# Mutating a minibinder against the IGF2BP1 RRM domain

The target is the RRM domain of human insulin-like growth factor 2 mRNA-binding protein 1.

Target sequence: RKIQIRNIPPQLRWEVLDSLLAQYGTVENCEQVNTESETAVVNVTYSNREQTRQAIMKLNGHQLENHALKVSYIPD

Starting minibinder: SASEEARREAFELFLEYVREFMKELKSEQPRLLVLNALKNSPNAVFAVLKRFLKEMGIKMSDEEIRRIVEEYFPEMKKVAEELMQ

Structure prediction before any mutation:
Amino acid sequence: RKIQIRNIPPQLRWEVLDSLLAQYGTVENCEQVNTESETAVVNVTYSNREQTRQAIMKLNGHQLENHALKVSYIPD
Amino acid sequence: SASEEARREAFELFLEYVREFMKELKSEQPRLLVLNALKNSPNAVFAVLKRFLKEMGIKMSDEEIRRIVEEYFPEMKKVAEELMQ
């Protein structure tokens, strides 16, 4: 039920990201991963596997402010 | 009641925040994305409201936050529609 979203524009307002993620299900947790890269990375947990599957299918490659989001499954 | 007043106060603070936040967004795509989500998705309102309250230091349980969404979603939708114009 957990995914990682990478290549997030560094100046993206969290309200935009929260709104986008909520379209695919109930987000139980969203944690920013501290990295040295300019782009942001978050780990997201959805309530079930179907929501997670929909999120990865719809979000991977989604364009935000000239950045294509990169989304993959990660271990719980 | 006191808890009802607290939920209304939290929602009013959130609305003021949303109105100010929309003024800070420089491009139309992010603004419309957020407004459409808040207009159409109680889950989106819950997510954004919960983070807002956490950042303000206002402690509310998930159950109380869900009650705010249930009670005030029609008003949130109306405000979102207004801001989209």
């Amino acid at each position: 039920r957990k995914i990682q979203i990478r290549n997030i524009p560094p100046q993206l307002r969290w309200e935009v990201l929260d709104s986008l993620l909520a379209q695919y299900g109930t987000v139980e947790n969203c944690e920013q991963v501290n990295t040295e890269s300019e782009t942001a990375v978050v780990n997201v947990t959805y309530s079930n596997r179907e929501q997670t599957r929909q999120a990865i299918m719809k979000l991977n490659g989604h364009q935000l402010e000239n950045h294509a989001l990169k989304v993959s499954y990660i271990p719980d | 009641s006191a808890s009802e007043e607290a939920r209304r106060e939290a929602f009013e603070l959130f609305l003021e925040y949303v109105r100010e936040f929309m003024k800070e967004l420089k491009s139309e795509q992010p603004r419309l994305l957020v407004l459409n989500a808040l207009k159409n998705s109680p889950n989106a309102v819950f997510a954004v409201l919960k983070r807002f309250l956490k950042e303000m230091g206002i402690k509310m349980s998930d159950e109380e936050i869900r009650r705010i969404v249930e009670e005030y979603f029609p008003e949130m939708k109306k405000v979102a529609e207004e801001l989209m114009q």

Every structure and binding verdict here comes from computation rather than experiment.

1. The first mutant combines p.Phe21Glu and p.Ala44Val. Binder Phe21 rests against target Arg13 and Glu15, while Ala44 grazes target Ala22. If the binder is changed this way, it is predicted to bind far less strongly, and the starting design stays. No reliable bound arrangement emerges. A glutamate near target Glu15 could bring charge repulsion, though the valine may share the blame.

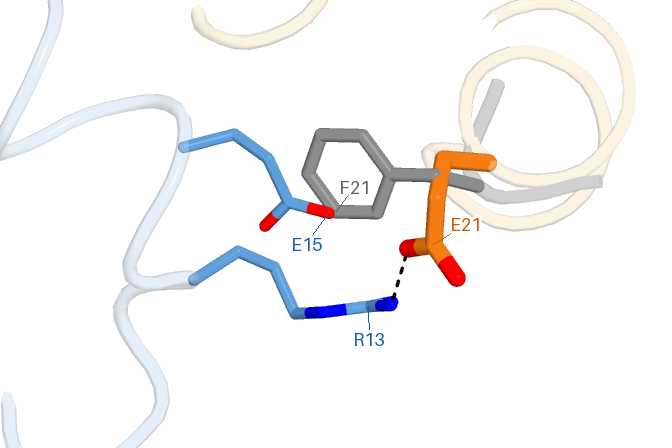
The p.Phe21Glu site beside target Arg13 and Glu15, with the old side chain gray, the new one orange and target residues blue. Dashes in these pictures mark polar contacts in a single prediction; the text follows the consensus of the predictions, so the two can differ.

2. Next come p.Pro30Lys and p.Ala44Trp. Binder Pro30, in the second helix, touches target Val16, and Ala44, in the third, lies near target Ala22. Following these mutations, modelled binding is far weaker. The mutant cannot be placed with confidence, perhaps because both replacements need much more room.

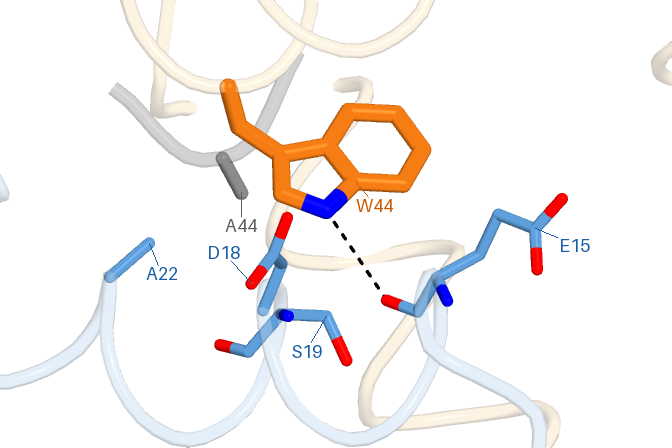
The p.Ala44Trp site with target Glu15, Asp18, Ser19 and Ala22.

3. This mutant carries p.Leu33Phe and p.Arg51Trp. Binder Leu33 meets target Ser19 and Leu20, while Arg51 lies against target Trp14 and forms a salt bridge with Asp18. Scoring the pair suggests much poorer binding. There is no dependable pose to inspect, but tryptophan cannot supply a salt bridge, and phenylalanine may crowd the target helix.

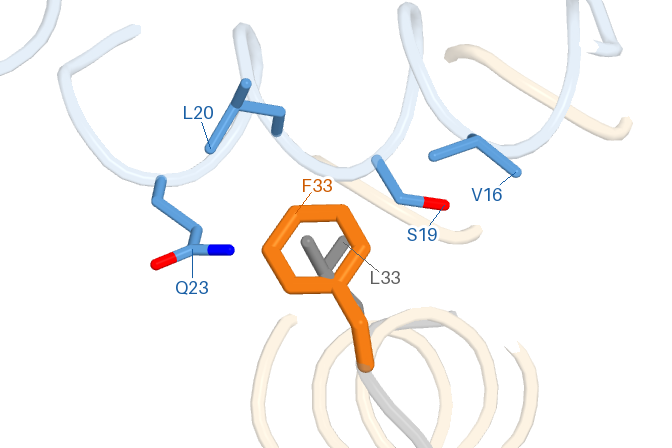
The p.Leu33Phe site, with the mutant laid onto the earlier design's pose, near target Val16, Ser19, Leu20 and Gln23.

4. With p.Phe21Tyr and p.Val48Thr, the binder changes at a ring touching target Arg13 and Glu15 and a valine touching target Trp14 and Glu15. The predicted verdict is a greatly impaired binder. Its placement is uncertain. Each mutation introduces a hydroxyl, which may be costly to bury without a hydrogen-bond partner.

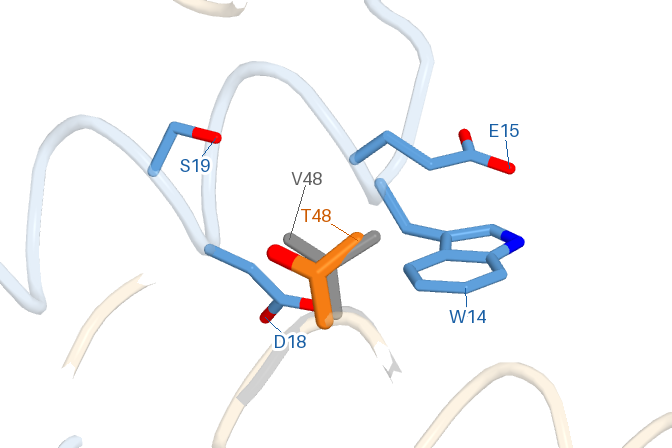
The p.Val48Thr site with target Trp14, Glu15, Asp18 and Ser19.

5. Here the mutations are p.Arg7Glu and p.Tyr17Phe, both in the first helix. Binder Arg7 has no lasting target contact, whereas Tyr17 touches target Trp14 and Glu15 and hydrogen-bonds to the latter. If both are made, the binder is expected to bind about as strongly, so neither is kept. Phe17 retains only the packing against Glu15. Elsewhere, binder Gln29 gains a hydrogen bond to the backbone of target Gln63, and binder Ala37 meets target Gln23, possibly offsetting the losses.

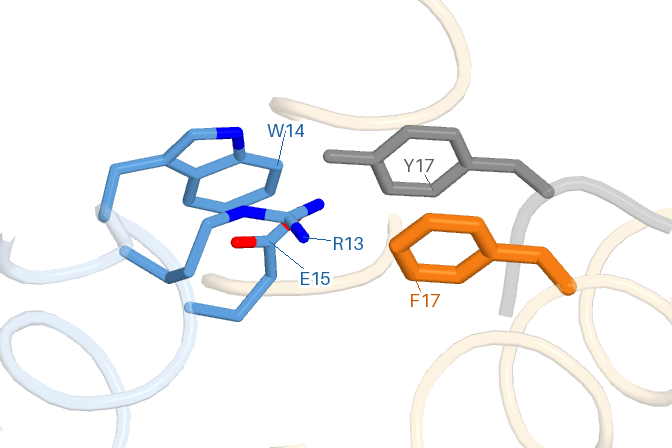
The p.Tyr17Phe site with target Arg13, Trp14 and Glu15.

6. The pair p.Phe21Asn and p.Ala44Val replaces the binder's ring against target Arg13 and Glu15 and its alanine near target Ala22. Following the change, the binder is predicted to bind more weakly. No convincing complex forms. Small, polar asparagine may be a poor substitute for a hydrophobic surface, but its effect cannot be separated from the valine's.

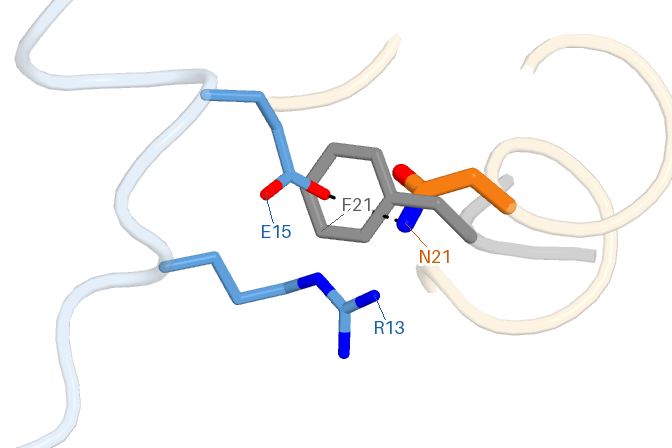
The p.Phe21Asn site with target Arg13 and Glu15.

7. In the third helix, p.Val48Trp and p.Arg51Trp replace two binder residues that touch target Trp14. The valine also meets target Glu15, and the arginine pairs with target Asp18. Scoring this mutant suggests far poorer binding. Its contacts are unresolved, but two large rings a turn apart may crowd the site while removing the charge pair.

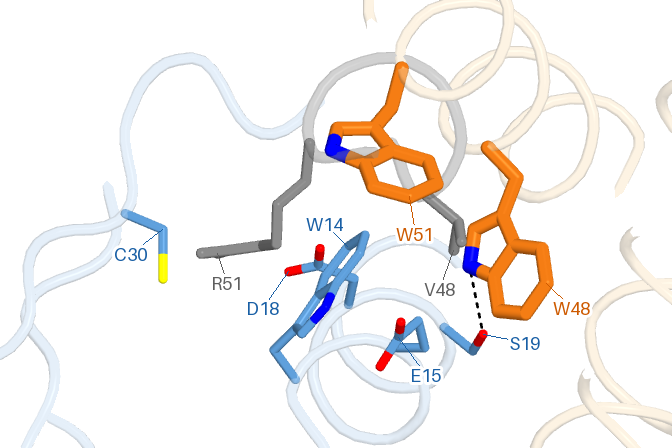
The p.Val48Trp and p.Arg51Trp sites with target Trp14, Glu15, Asp18, Ser19 and Cys30.

8. Now take p.Val34Ala and p.Arg51Leu. Binder Val34 sits against target Val16, and Arg51 spans target Trp14 and Asp18. The computed verdict is a severely impaired binder, with no trustworthy pose. Alanine probably covers less of Val16, and leucine offers Asp18 no opposite charge.

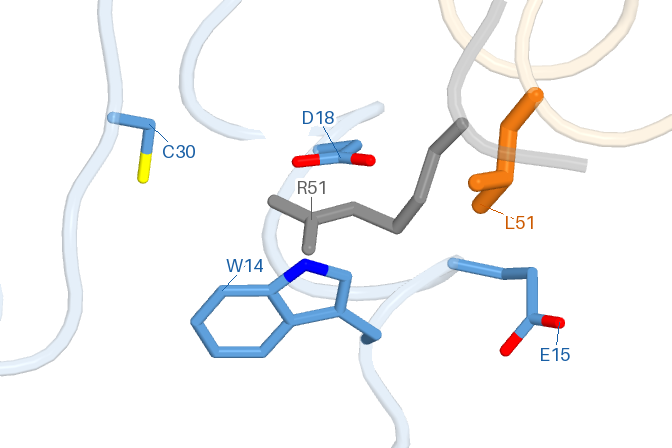
The p.Arg51Leu site with target Trp14, Glu15, Asp18 and Cys30.

9. The mutations p.Phe21Arg and p.Glu24Trp both lie beside target Arg13, which touches binder Phe21 and forms a salt bridge with binder Glu24. If the binder takes both, it is predicted to bind far less strongly. Although the geometry is uncertain, adding a positive charge near Arg13 while removing its negative partner is a plausible cause.

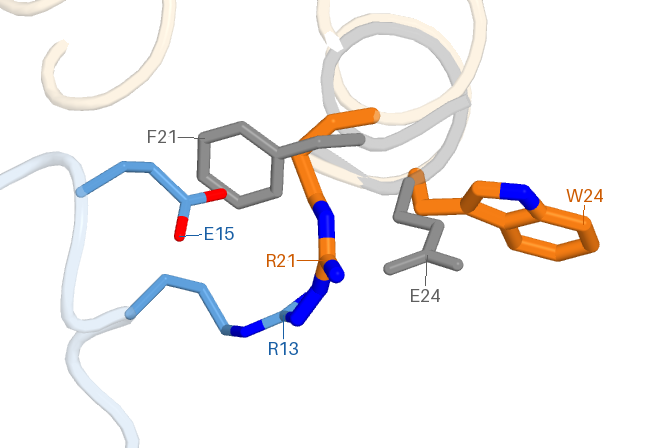
The p.Phe21Arg and p.Glu24Trp sites with target Arg13 and Glu15.

10. This mutant joins p.Tyr17His and p.Leu33Ile. Binder Tyr17 contacts target Trp14 and Glu15, and Leu33 contacts target Ser19 and Leu20. Following these mutations, predicted binding is stronger, making this the best design so far. His17 keeps a hydrogen bond to Glu15, and Ile33 settles against target Val16 and Leu20, a hydrophobic pair that may suit its branched shape. The target's backbone also gains hydrogen bonds, at Gln63 from binder Gln29 and at Ala22 and Gly25 from binder Asn43. Neither mutation can be credited alone.

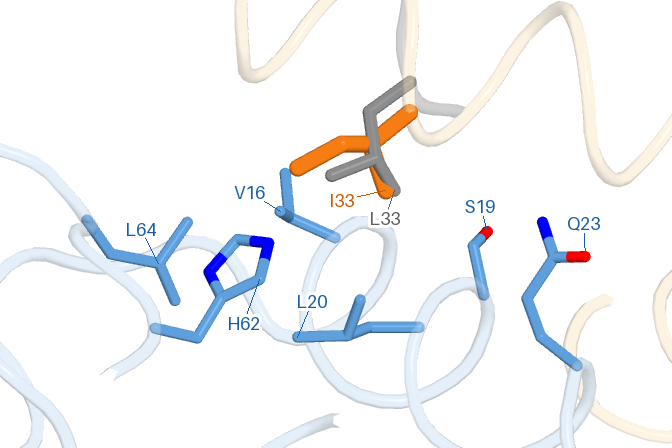
The p.Leu33Ile site with target Val16, Ser19, Leu20, Gln23, His62 and Leu64.

11. Onto that design go p.Ala37Leu and p.Arg51Lys. Binder Ala37 touches target Ser19, and Arg51 pairs with target Asp18. Scoring the mutant suggests much poorer binding, and no clear pose emerges. Lysine keeps the charge but may lack arginine's reach and flat end, or leucine may be too large beside Ser19.

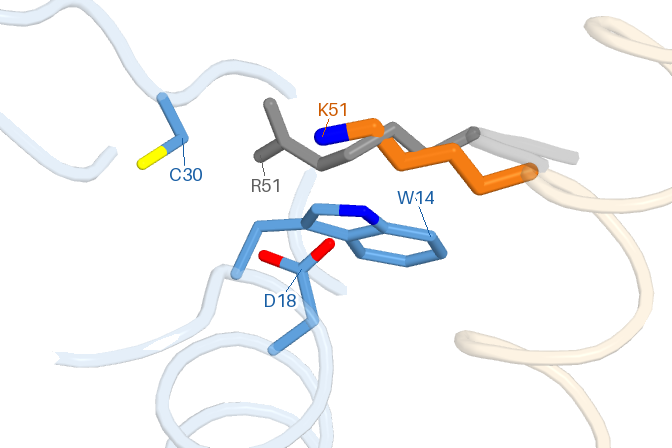
The p.Arg51Lys site with target Trp14, Asp18 and Cys30.

12. Next are p.Phe52Trp and p.Glu64Asp. Binder Phe52 leans on target Trp14, while Glu64, in the binder's fourth helix, makes no consistent target contact. The predicted verdict is an improved binder, and both mutations carry forward. Trp52 still meets Trp14, and Asp64 remains without a steady partner. The broader ring may cover Trp14 better, although this pair does not isolate that effect.

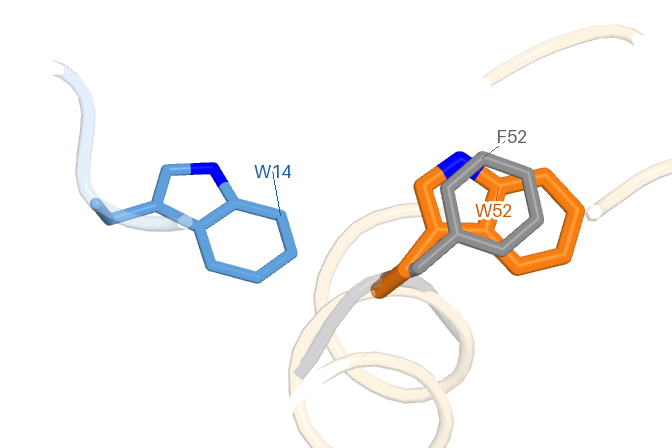
The p.Phe52Trp site with target Trp14.

13. This mutant adds p.Phe21Leu and p.Glu55Asn. Binder Phe21 now touches target Arg13, Glu15 and Val16, while Glu55 touches and hydrogen-bonds to target Trp14. If both are changed, the binder is expected to bind more strongly, and this becomes the best design so far. Leu21 keeps Arg13 and Glu15, but Asn55 only brushes Trp14. Binder Leu25 picks up target Arg13 and Val16, while binder Pro30 and Arg51 lose packing against target Glu65 and Asp18, respectively. Leucine may let its neighbor settle in, but these mixed changes do not fully explain the gain.

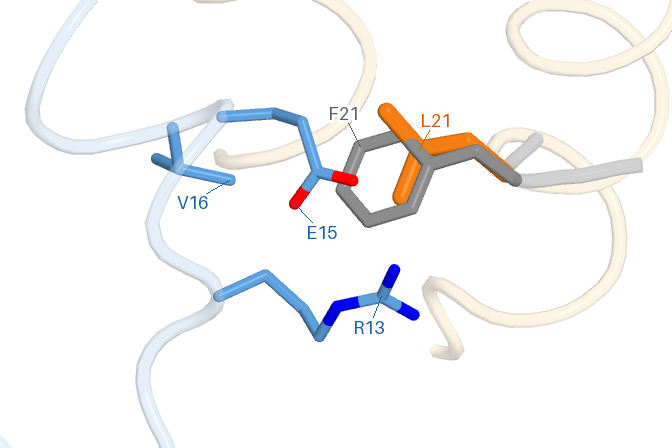
The p.Phe21Leu site with target Arg13, Glu15 and Val16.

14. The mutations p.Val48Ile and p.Trp52Phe alter two binder residues resting on target Trp14. Following them, modelled binding is about as strong as before, and neither is kept. Ile48 holds Trp14 and reaches target Ser19, while Phe52 scarcely meets Trp14. Binder Gln29 loses a hydrogen bond to the backbone of target Glu65. The gains and losses may roughly cancel.

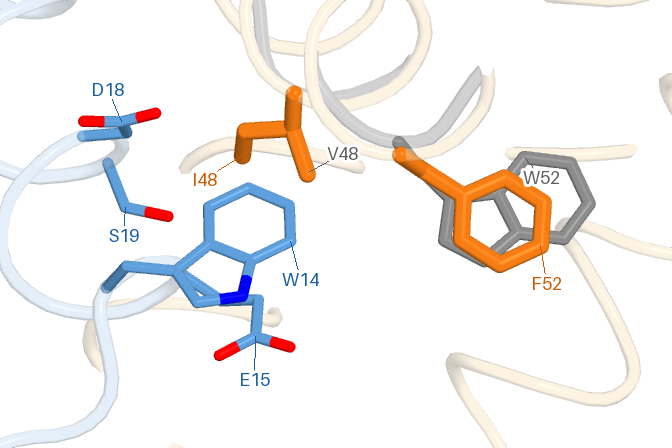
The p.Val48Ile and p.Trp52Phe sites with target Trp14, Glu15, Asp18 and Ser19.

15. With p.Glu24Lys and p.Ala44Arg, the binder changes at its salt bridge to target Arg13 and its faint contact with target Ala22. Scoring the pair suggests far poorer binding. Lys24 puts a positive charge close to Arg13, probably repelling it. Arg44 lies against target Ala22 and Gln23, but neighboring binder Asn43 loses its hydrogen bonds to the target backbone, and binder Gln29 loses its bond to target Glu65. Extra packing elsewhere apparently cannot compensate.

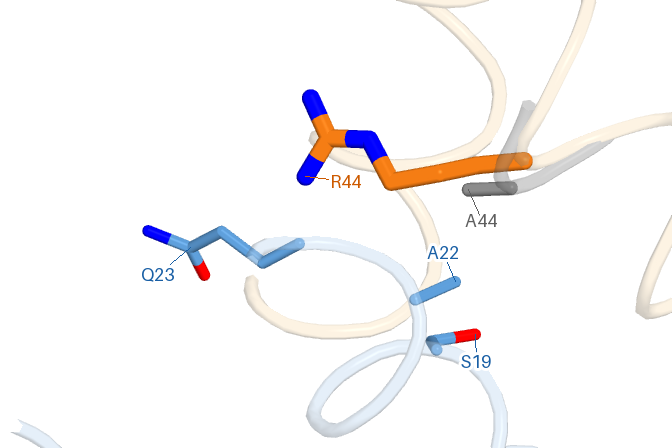
The p.Ala44Arg site with target Ser19, Ala22 and Gln23.

16. Here the pair is p.Ala47Gln and p.Arg51Trp. Binder Ala47 skims target Asp18 and Ala22, while Arg51 touches target Trp14 and pairs with Asp18. The computed verdict is an impaired binder. Gln47 hydrogen-bonds to the backbone of target Asp18 and Val27, and Trp51 meets target Trp14 and Glu15. However, the salt bridge is gone and binder Val48 and Trp52 both leave Trp14, losses that likely outweigh the new bonds.

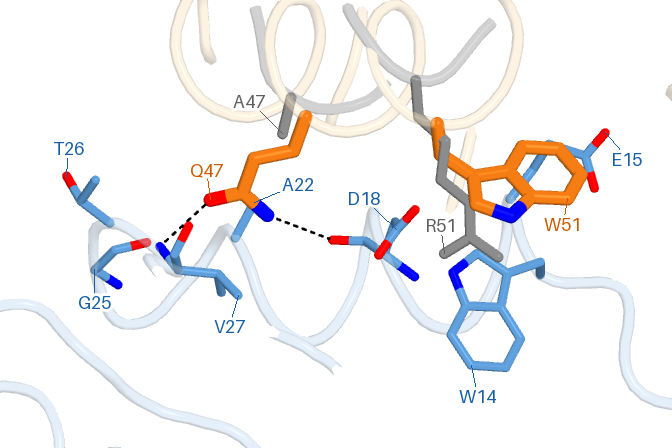
The p.Ala47Gln and p.Arg51Trp sites with target residues including Trp14, Glu15, Asp18, Ala22 and Val27.

17. The mutations p.Leu25Trp and p.Ser41Ile fall in binder loops. Leu25 covers target Arg13 and Val16, and Ser41 just reaches target Ala22. If the binder takes both, it is predicted to bind less strongly. Trp25 keeps the same partners, and Ile41 meets target Gln23. Yet binder Pro30 leaves Val16, and hydrogen bonds to the backbone of target Ala22 and Glu65 disappear. The added bulk may nudge the surfaces out of alignment.

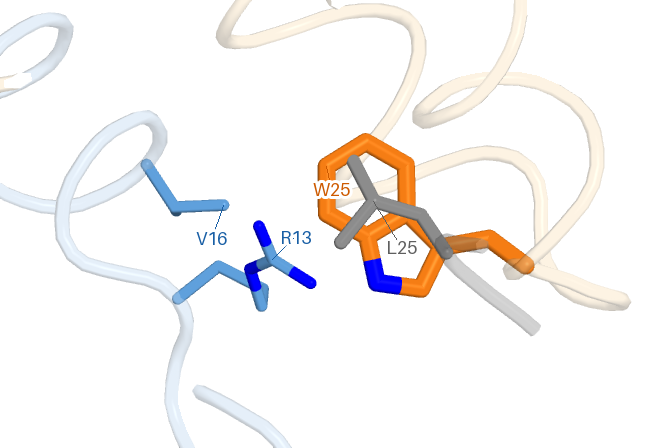
The p.Leu25Trp site with target Arg13 and Val16.

18. This mutant combines p.Glu24Tyr and p.Arg51Met, at the binder residues that pair with target Arg13 and Asp18, respectively. Following these mutations, predicted binding is far weaker. Tyr24 rests on Arg13 and Met51 on target Trp14, but both salt bridges vanish, and binder Gln29 lets go of target Leu64 and Glu65. Neutral packing seems a poor replacement for complementary charge here.

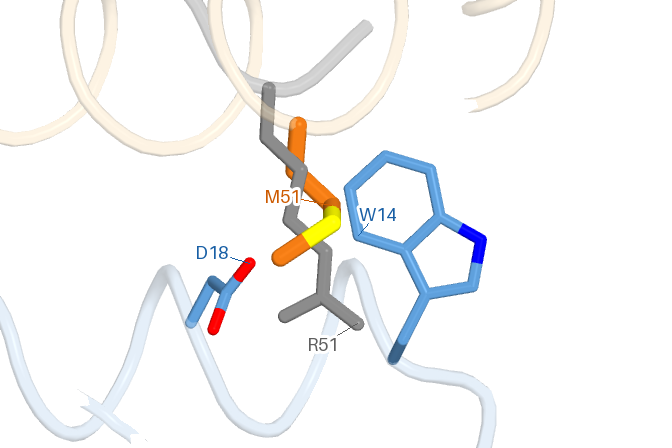
The p.Arg51Met site with target Trp14 and Asp18.

19. The pair p.Ala47Ser and p.Val48Ile changes adjacent binder residues, one grazing target Asp18 and Ala22 and the other touching target Trp14. Scoring it suggests essentially unchanged binding, so the best design so far stays. Ser47 has no stable target contact, while Ile48 keeps Trp14 and adds target Ser19. That addition may balance binder Gln29's lost contacts with target Leu64 and Glu65.

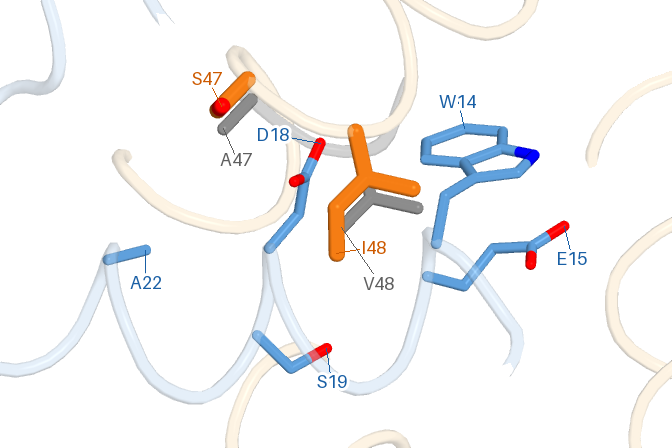
The p.Val48Ile and p.Ala47Ser sites with target Trp14, Glu15, Asp18, Ser19 and Ala22.

The best design overall is mutant 13, carrying p.Tyr17His, p.Phe21Leu, p.Leu33Ile, p.Phe52Trp, p.Glu55Asn and p.Glu64Asp. Its predicted binding ranks far above the start's, and its interface is modelled with confidence.

Final sequence: SASEEARREAFELFLEHVRELMKELKSEQPRLIVLNALKNSPNAVFAVLKRWLKNMGIKMSDEDIRRIVEEYFPEMKKVAEELMQ

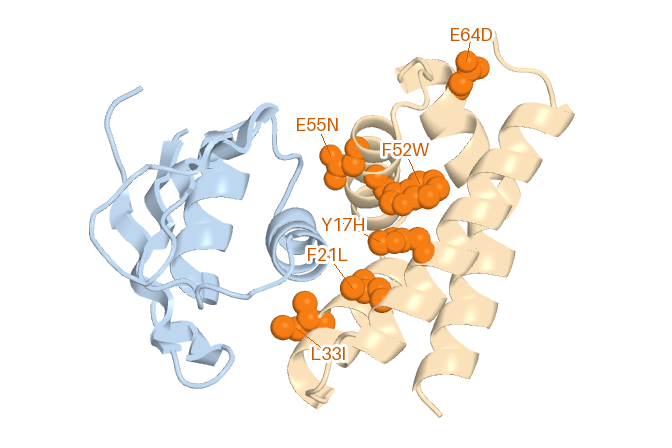
The whole final complex, with the target pale blue, the binder pale orange and side chains that differ from the start as orange spheres.

For this target, the predictions favor a closely fitted hydrophobic surface flanked by complementary charges. Binder Leu21 and Leu25 lie against target Arg13, while binder Leu25, Pro30, Ile33 and Val34 gather around target Val16. Binder Val48, Arg51 and Trp52 cover target Trp14, and isoleucine appears tolerable at position 48. The favored charges are binder Glu24 opposite target Arg13 and binder Arg51 opposite target Asp18. Polar side chains complete the fit: binder His17 hydrogen-bonds to target Glu15, binder Gln29 to the target backbone at Gln63 and Glu65, and binder Asn43 to the target backbone at Ala22 and Gly25.

Because the mutations came in pairs, each position's preference is an inference. The predictions nonetheless favor keeping binder positions 37 and 44 small, and avoiding polar or charged groups at 21 and large rings at 25, 33 and 48. They also favor leaving binder Glu24 and Arg51 in place, since every mutant that replaces either is predicted to bind worse, even when it makes new contacts.